Scientist: The target is pyridoxal phosphate homeostasis protein, from the Terrabacteria group: MSIADQVKRIKQELQGQIIVAATKYVEADRIRELVSAGINDVGENRVQDLIRKQDQLSDLSLRWHFIGSLQSNKVKLIVNRIDFLHSLDRVSLAQAIQQYRENKPLDCFIEVHIAQESTKSGLPCEETSDFIRNLAEYDKIRVVGLMGMATLTNELDQIGGEFQCLLKLRDDIQARHWQHAPCQFLSMGMSNDYRIALEHGATHLRLGSVLFRNGG

The starting design is a 63-residue minibinder: MRFPDFESFASFLKEFLKRYFGPDSPEYERVIREALALYRRYRRTGNPEDLDRAYSLIRYYLL

Folding the sequences together gives this model.
Amino acid sequence: MSIADQVKRIKQELQGQIIVAATKYVEADRIRELVSAGINDVGENRVQDLIRKQDQLSDLSLRWHFIGSLQSNKVKLIVNRIDFLHSLDRVSLAQAIQQYRENKPLDCFIEVHIAQESTKSGLPCEETSDFIRNLAEYDKIRVVGLMGMATLTNELDQIGGEFQCLLKLRDDIQARHWQHAPCQFLSMGMSNDYRIALEHGATHLRLGSVLFRNGG
Amino acid sequence: MRFPDFESFASFLKEFLKRYFGPDSPEYERVIREALALYRRYRRTGNPEDLDRAYSLIRYYLL
């Protein structure tokens, strides 16, 4: 199954949600196939991969997302090359964005820890609203939404509950009407759980392996 | 504790990842090998960073 067939199949399940194609598995030629199939949002996990692929694809009008963990010391390399950051979860990263971002604010999703597994990435749910409020002094950051990853499990109700918690938090922040944080979007749902994410208000899906796996 | 022992984690991981990689693919074998090594280290040391690394590796390949 071709990339175009996979994109078409997945888009039939959507009603306007954005596919952010996780392109770590592929190089520029395959990314051009995605674009021909109607994908305009590409996501990379590693700074040097984003730079290389962006340079190779400079003839195309793409929206570039950084969807991996971003080290503060690498911010200056890509902060002016990306349209969206999905992994903003700490003050040191916000400070680096503020220092190096030029011109308009960077559109950022705040990464929130919603899974059962202990991880060091992502803000606790209860700390997220205060973190966003304190970003008001950062005129190079616009908080466009929240990002989350569910527990790695086959228990679908658990995944749904975790996504529902992220949705509720997004709604609470959006209702604050902070000028720097319209917070209208939800980046949640990967190859294993995007259908559940769709049921719980996802606006952006981060899809890689389901687009590129064997299908021919 | 979600997984009482190494074997329960290994069984879960193999079944969970099967749907995204072929069971004989290089990616499936590599992800299984690397995640199990990190989880085994976590069980030996109690270091939560090794557990975090194992889950981060799995999520990276689920994208």
């Amino acid at each position: 199954m071709s990339i175009a067939d996979q994109v078409k199949r997945i888009k039939q399940e959507l009603q306007g949600q954005i596919i952010v194609a996780a392109t770590k598995y592929v190089e520029a030629d395959r990314i051009r196939e995605l674009v021909s199939a109607g994908i305009n949002d590409v996501g990379e996990n590693r700074v040097q991969d984003l730079i290389r692929k962006q340079d190779q694809l400079s003839d195309l009008s793409l929206r570039w997302h950084f969807i991996g963990s971003l080290q503060s010391n690498k911010v200056k390399l890509i902060v002016n090359r990306i349209d969206f950051l999905h992994s903003l979860d700490r003050v040191s990263l916000a400070q680096a964005i503020q220092q190096y971002r030029e011109n308009k604010p960077l559109d950022c999703f705040i990464e929130v820890h919603i899974a059962q597994e202990s991880t060091k990435s992502g803000l606790p749910c209860e700390e997220t609203s205060d973190f966003i409020r304190n970003l008001a002094e950062y005129d190079k950051i616009r908080v466009v939404g929240l990002m989350g990853m569910a527990t790695l499990t086959n228990e679908l109700d658990q995944i749904g509950g975790e996504f529902q918690c992220l949705l509720k938090l997004r709604d609470d922040i959006q209702a604050r009407h902070w000028q720097h944080a319209p917070c209208q979007f939800l980046s949640m749902g990967m190859s294993n759980d995007y259908r559940i994410a769709l049921e719980h208000g996802a606006t952006h899906l981060r899809l890689g392996s389901v687009l590129f796996r064997n299908g021919g | 504790m979600r997984f009482p022992d190494f074997e329960s984690f290994a069984s879960f991981l193999k079944e969970f990842l099967k749907r995204y990689f072929g069971p004989d693919s290089p990616e499936y074998e590599r992800v299984i090998r690397e995640a199990l090594a990190l989880y085994r280290r976590y069980r030996r040391t109690g270091n939560p960073e090794d557990l975090d690394r194992a889950y981060s590796l799995i999520r990276y390949y689920l994208l």

Where does it sit?

Colleague: Mostly on target loops, around Lys24 and Tyr25, Ile67 to Ser69, Glu117 to Lys120, Met149 to Asn154, and Met190 to Asn192. The binder meets them with its first and third helices and both chain ends. All structures and outcomes here are computed, with nothing measured in a lab.

Scientist: What does the candidate p.Phe16Leu + p.Tyr61Asn + p.Leu62Ser do?

Colleague: Predicted affinity is much lower. In the starting binder, Phe16 in helix 1 rests on target Leu152, Thr153 and Asn154. In helix 3, Tyr61 and Leu62 hydrogen-bond through their backbones to target Tyr25 and Ser191, respectively. The candidate has no reliable placement, so its contacts are unknown, but shrinking all three side chains may remove needed packing.

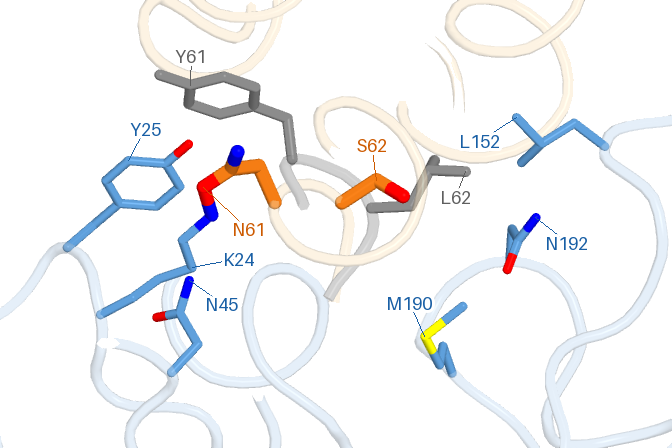
Binder edits p.Leu62Ser and p.Tyr61Asn near target Tyr25, Met190 and Asn192, with old side chains gray, new ones orange and target residues blue. These views use one predicted model apiece and draw its polar contacts as dashes; a bond that most other predictions lack is treated as absent in the text.

Scientist: And p.Glu49Asp + p.Tyr60Phe + p.Leu62Pro, all in helix 3?

Colleague: It ranks far lower, and its position is uncertain. Binder Glu49 originally forms a salt bridge with target Lys120, which the shorter aspartate might not reach. Binder Tyr60, lying against target Lys24 and Asn45, loses its hydroxyl. Proline has no backbone amide hydrogen and could distort the helix end.

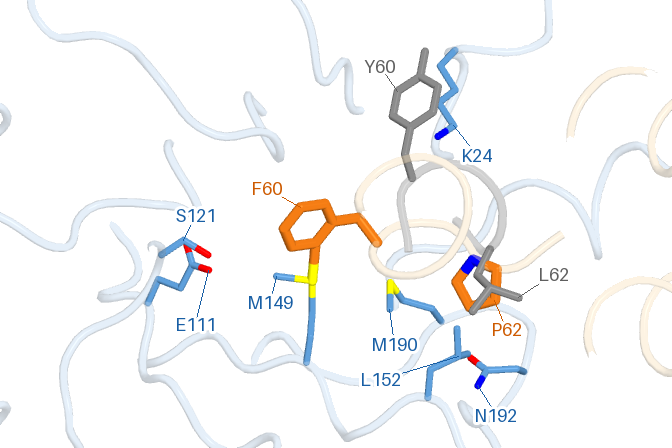
Edits p.Leu62Pro and p.Tyr60Phe near target Lys24, Met149 and Met190.

Scientist: What about p.Arg2Phe + p.Tyr60Lys + p.Leu63Gln?

Colleague: The calculation strongly disfavors it and yields no dependable complex. Phenylalanine cannot reproduce the salt bridge from binder Arg2, in the opening loop, to target Glu117. Lysine may be repelled by target Lys24, and glutamine replaces a terminal leucine nestled against target Ala22, Lys24, Ile67 and Met190.

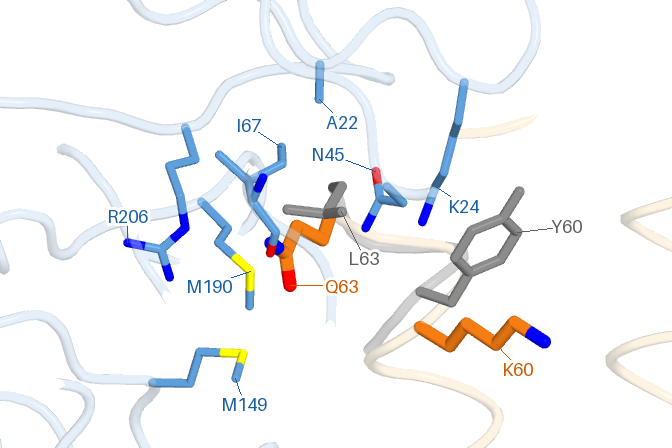
Edits p.Leu63Gln and p.Tyr60Lys near target Lys24, Ile67 and Met190.

Scientist: How does p.Arg19Val + p.Ile58Val + p.Leu62Ile fare?

Colleague: The predicted effect is strongly negative, with no trustworthy pose. Valine cannot supply the side-chain hydrogen bond from binder Arg19, in helix 1, to target Asn154. The helix 3 edits trim binder Ile58, which touches target Leu152, and reshape binder Leu62 beside target Asn192. All three new residues are beta-branched, which helices tend to accommodate less well.

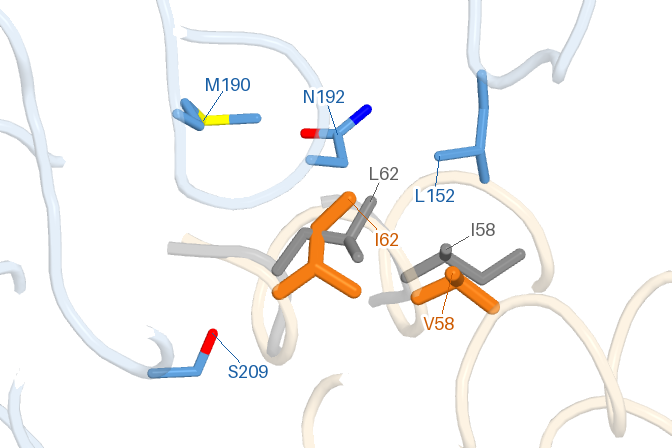
Edits p.Leu62Ile and p.Ile58Val near target Leu152, Met190 and Asn192.

Scientist: What happens with p.Tyr20His + p.Glu27Asp + p.Asp52Ser?

Colleague: It ranks higher and becomes the working design. In helix 1, binder His20 still rests against target Asn192 but lacks the tyrosine's hydrogen bond to that residue's backbone. Binder position 27, in helix 2, has no lasting contact before or after. In helix 3, Ser52 only grazes target Ser118 to Lys120, where aspartate leaned on Thr119. These contacts do not explain the gain.

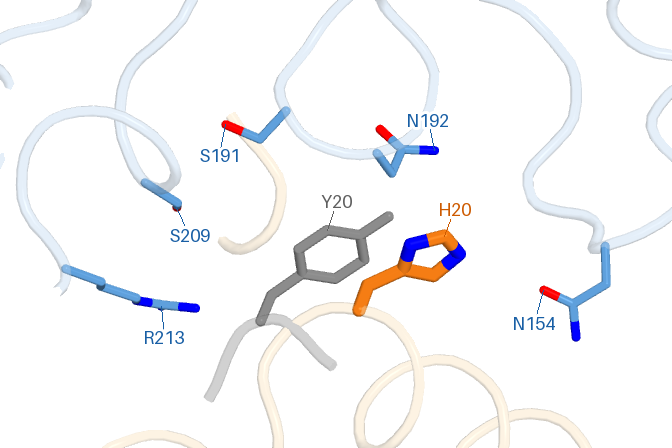
Edit p.Tyr20His near target Ser191, Asn192 and Arg213.

Scientist: On that background, what does p.Tyr60Glu + p.Tyr61Asp + p.Leu63Asn do?

Colleague: Predicted affinity is higher, and these edits join the working design. The binder's tail rearranges. Glu60 leaves the tyrosine's place against target Lys24, lies on Gly68 and Ser69, and hydrogen-bonds to Ser69's side chain and backbone. Binder Asp61 bonds to target Tyr25 and, through its own backbone, to Lys24, both of which Tyr61 was only brushing. Binder Asn63 trades leucine's packing and backbone bonds for hydrogen bonds to target Arg206 and the Ile67 backbone.

Elsewhere, binder Arg19 gains target Asn192 and Arg213, while binder Phe16 leaves target Thr153 and Asn154. An acidic, polar tail plausibly suits this patch of basic side chains and hydrogen-bond donors, though no single edit can take the credit.

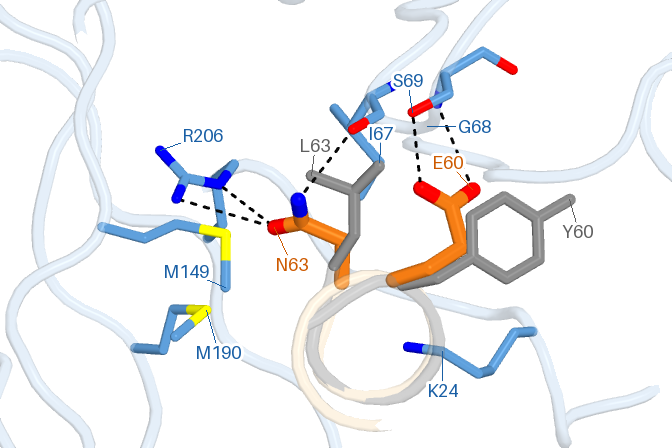
Edits p.Leu63Asn and p.Tyr60Glu near target Ile67, Ser69 and Arg206, with the old binder laid onto the new pose.

Scientist: And p.Pro26Glu + p.Arg59Lys + p.Glu60Phe?

Colleague: It ranks far below the working design and has no convincing placement. Binder Pro26, in helix 2, makes no steady contact. Binder Arg59, in helix 3, pairs with target Glu117 and hydrogen-bonds to the Met149 and Ala150 backbones. Lysine keeps the charge but probably cannot span that network, while phenylalanine cannot make Glu60's side-chain bonds to target Ser69.

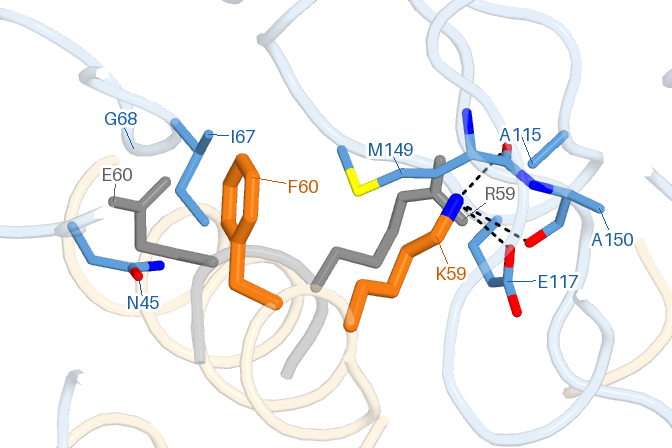
Edits p.Arg59Lys and p.Glu60Phe near target Gly68, Glu117 and Ala150.

Scientist: What of p.Asn47Asp + p.Glu60Phe + p.Asn63Leu?

Colleague: It is heavily disfavored, and the pose is unreliable. Binder Asn47 lies in a loop without a steady target partner. The other edits remove the polar groups that engage target Ser69, Ile67 and Arg206, a likelier cause.

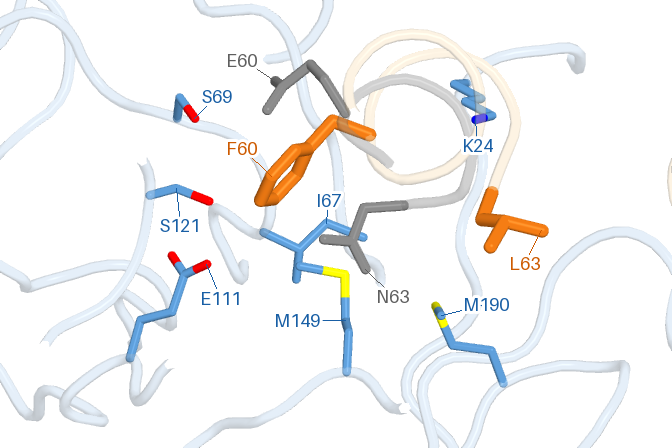
Edits p.Asn63Leu and p.Glu60Phe near target Lys24, Ile67 and Ser69.

Scientist: Suppose it is p.Glu60Phe + p.Asp61Gly + p.Asn63Leu?

Colleague: Predicted affinity falls steeply. The tail returns to something like its starting arrangement, with binder Phe60 on target Lys24 and Asn45, and binder Leu63 on target Ile67 and Met190. Binder Gly61 reaches target Tyr25 only through its backbone. The bonds to target Ser69 and Arg206 vanish, as does binder Arg59's bond to the target Met149 backbone. Hydrophobic packing apparently does not make up for that polar network.

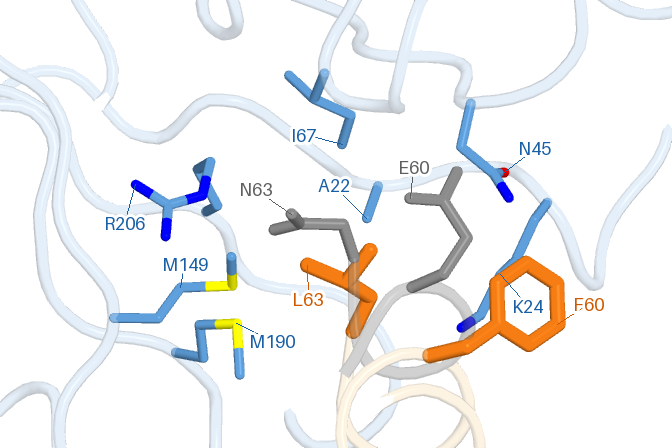
Edits p.Asn63Leu and p.Glu60Phe near target Lys24, Asn45, Ile67 and Met190.

Scientist: How about p.Ser52Thr + p.Leu62Trp + p.Asn63Glu?

Colleague: That ranks much lower, with no credible pose. In the working design, Ser52 hydrogen-bonds to the target Ser118 backbone, and Leu62 fits against target Met149, Leu152 and Met190. Threonine adds a branch, and tryptophan may be too bulky there. Glutamate could pair with target Arg206, but lacks Asn63's side-chain donor for the Ile67 backbone.

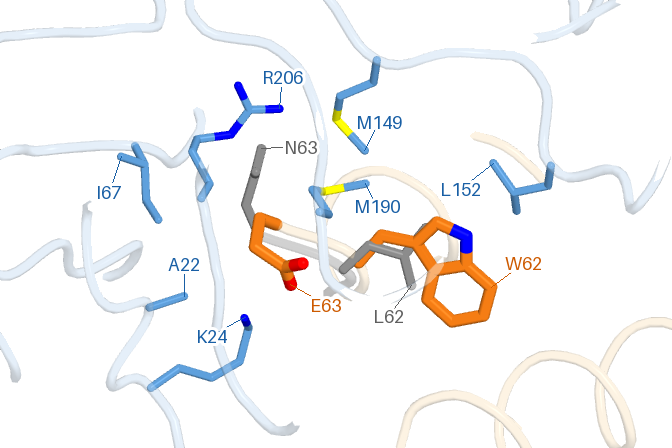
Edits p.Asn63Glu and p.Leu62Trp near target Ile67, Met190 and Arg206, with the candidate laid onto the working design's pose.

Scientist: What comes of p.Arg2Gln + p.Arg59Ile + p.Glu60Leu?

Colleague: A large negative predicted effect, and an uncertain complex. Both binder arginines form salt bridges with target Glu117, which neither replacement can do. Leucine also has no polar group to offer target Ser69.

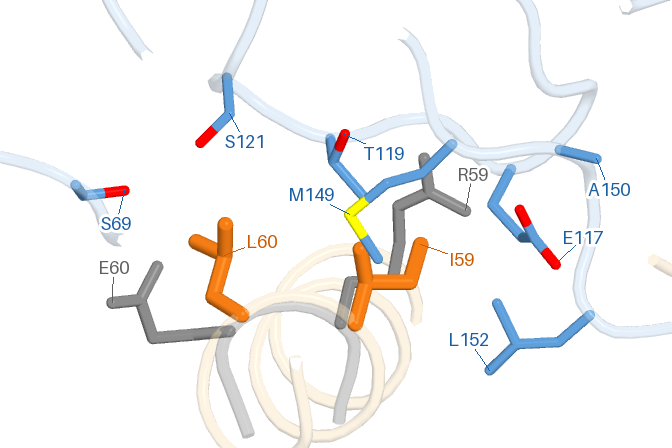
Edits p.Arg59Ile and p.Glu60Leu near target Ser69, Glu117 and Met149, with the candidate laid onto the working design's pose.

Scientist: And p.Arg19Leu + p.Ser52His + p.Ile58Tyr?

Colleague: The calculation disfavors it by a wide margin and cannot place it reliably. Leucine lacks the donors binder Arg19 offers target Asn154. The larger histidine and tyrosine might crowd target Ser118 and Leu152, respectively.

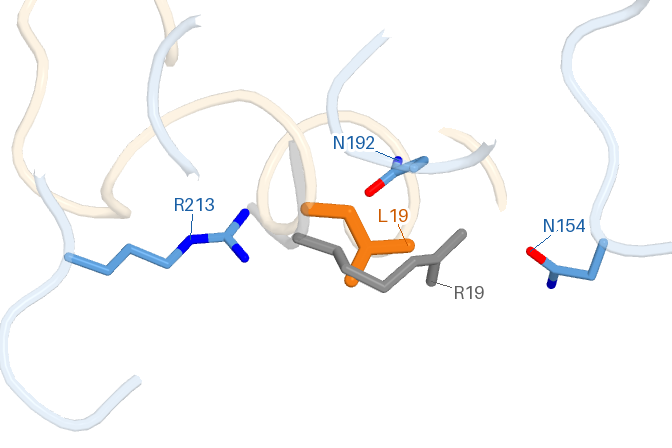
Edit p.Arg19Leu near target Asn154, Asn192 and Arg213, with the candidate laid onto the working design's pose.

Scientist: Where does p.Arg2Trp + p.Asp27Trp + p.Arg59Tyr land?

Colleague: It ranks far lower, without a well-defined pose. Aromatic rings replace both positive partners of target Glu117. Binder Asp27, which touches target Tyr25 in the working design, also becomes much bulkier.

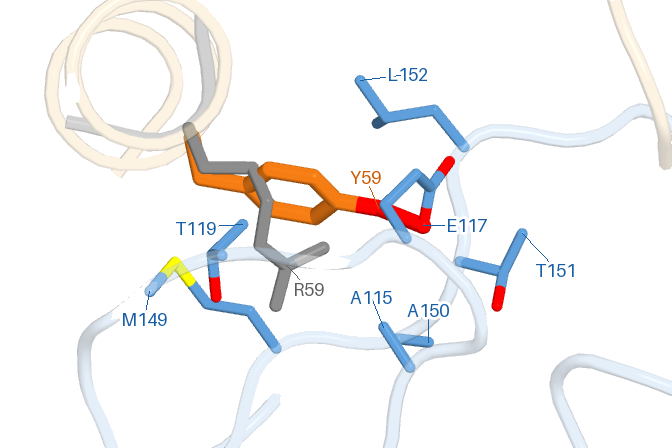
Edit p.Arg59Tyr near target Glu117, Met149 and Ala150.

Scientist: What about p.Phe12Trp + p.Phe21Leu + p.Asn63Gln?

Colleague: Predicted affinity is far lower. In helix 1, binder Trp12 keeps phenylalanine's contact with target Leu152 but loses Thr153, and binder Leu21 merely skims target Tyr25, where the ring made firm contact. Binder Gln63 shifts to target Lys24 and Met149, abandoning Ile67 and Arg206, and binder Glu60 loses target Asn45 and Gly68. Glutamine may be too long to hold asparagine's geometry.

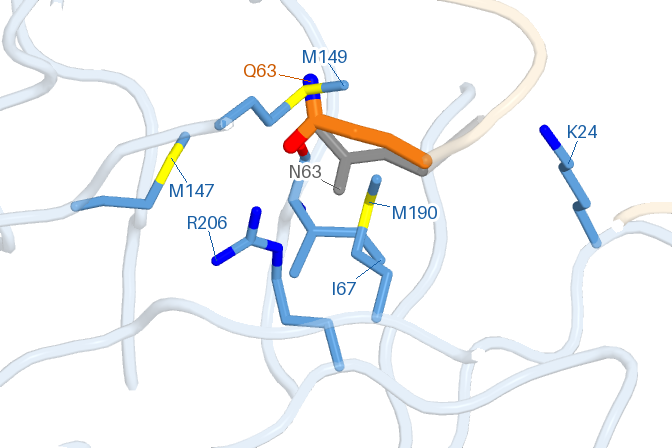
Edit p.Asn63Gln near target Lys24, Ile67, Met149 and Arg206.

Scientist: And p.Phe12Trp + p.Asp27Glu + p.Tyr55Phe?

Colleague: The predicted effect is markedly negative. Binder Trp12 again loses target Thr153, while binder Glu27 stays on target Tyr25. In helix 3, Phe55 keeps the tyrosine's contact with target Glu117 but leaves Leu152, and binder Leu62 slips off target Met149. Looser packing may contribute, but these modest shifts hardly explain so large a drop.

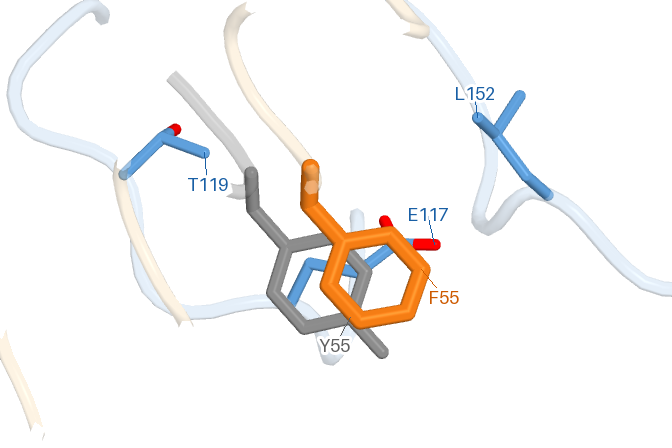
Edit p.Tyr55Phe near target Glu117, Thr119 and Leu152.

Scientist: What does p.Phe16Met + p.Asp27Tyr + p.Arg59Asn do?

Colleague: It is strongly disfavored, with no dependable placement. Methionine replaces a ring resting on target Leu152, and tyrosine adds bulk beside target Tyr25. Asparagine is uncharged and probably too short to link target Glu117 with the Met149 and Ala150 backbones.

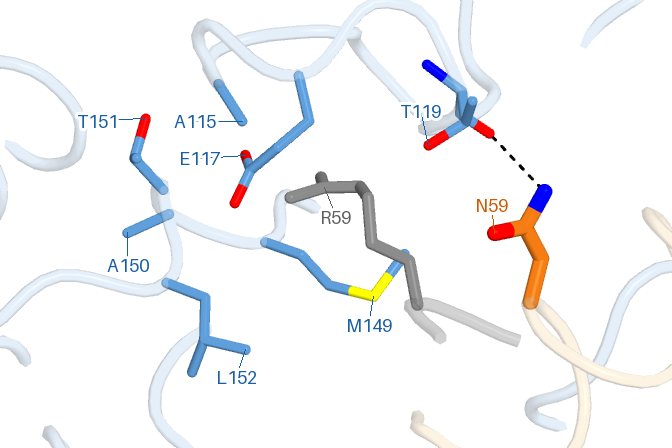
Edit p.Arg59Asn near target Glu117, Met149 and Ala150.

Scientist: Which design is best overall?

Colleague: The one carrying p.Tyr20His + p.Glu27Asp + p.Asp52Ser + p.Tyr60Glu + p.Tyr61Asp + p.Leu63Asn. It ranks far above the start, with a confidently predicted interface.

Its sequence is: MRFPDFESFASFLKEFLKRHFGPDSPDYERVIREALALYRRYRRTGNPEDLSRAYSLIREDLN

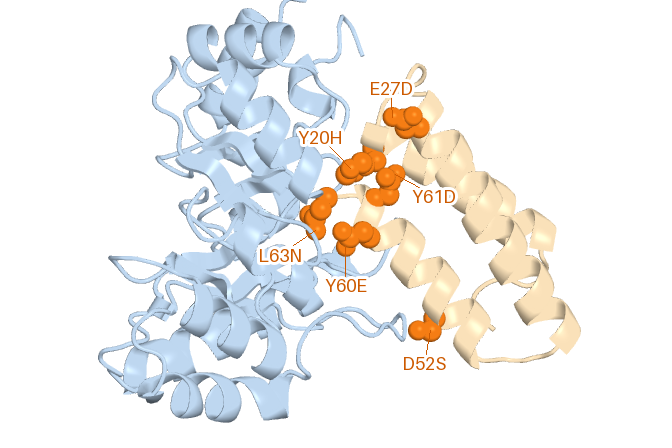
The whole final complex, with the target pale blue, the binder pale orange and the side chains that differ from the start as orange spheres.

Scientist: So what does this target want from a binder?

Colleague: The predictions favor arginines at binder positions 2 and 59 facing target Glu117, and hydrophobic packing around target Leu152 from binder Phe12, Phe16, Tyr55, Ile58 and Leu62. They also favor a polar tail, with Glu60 for target Ser69, Asp61 for Lys24 and Tyr25, and Asn63 for Ile67 and Arg206. Binder Arg19, Glu49 and a small Ser52 add polar links to target Asn154, Lys120 and Ser118.

The predictions argue against replacing those arginines, returning to a hydrophobic tail, lengthening Asn63 or reshaping the side chains around target Leu152. Because every candidate combines edits, each preference at a single position remains an inference.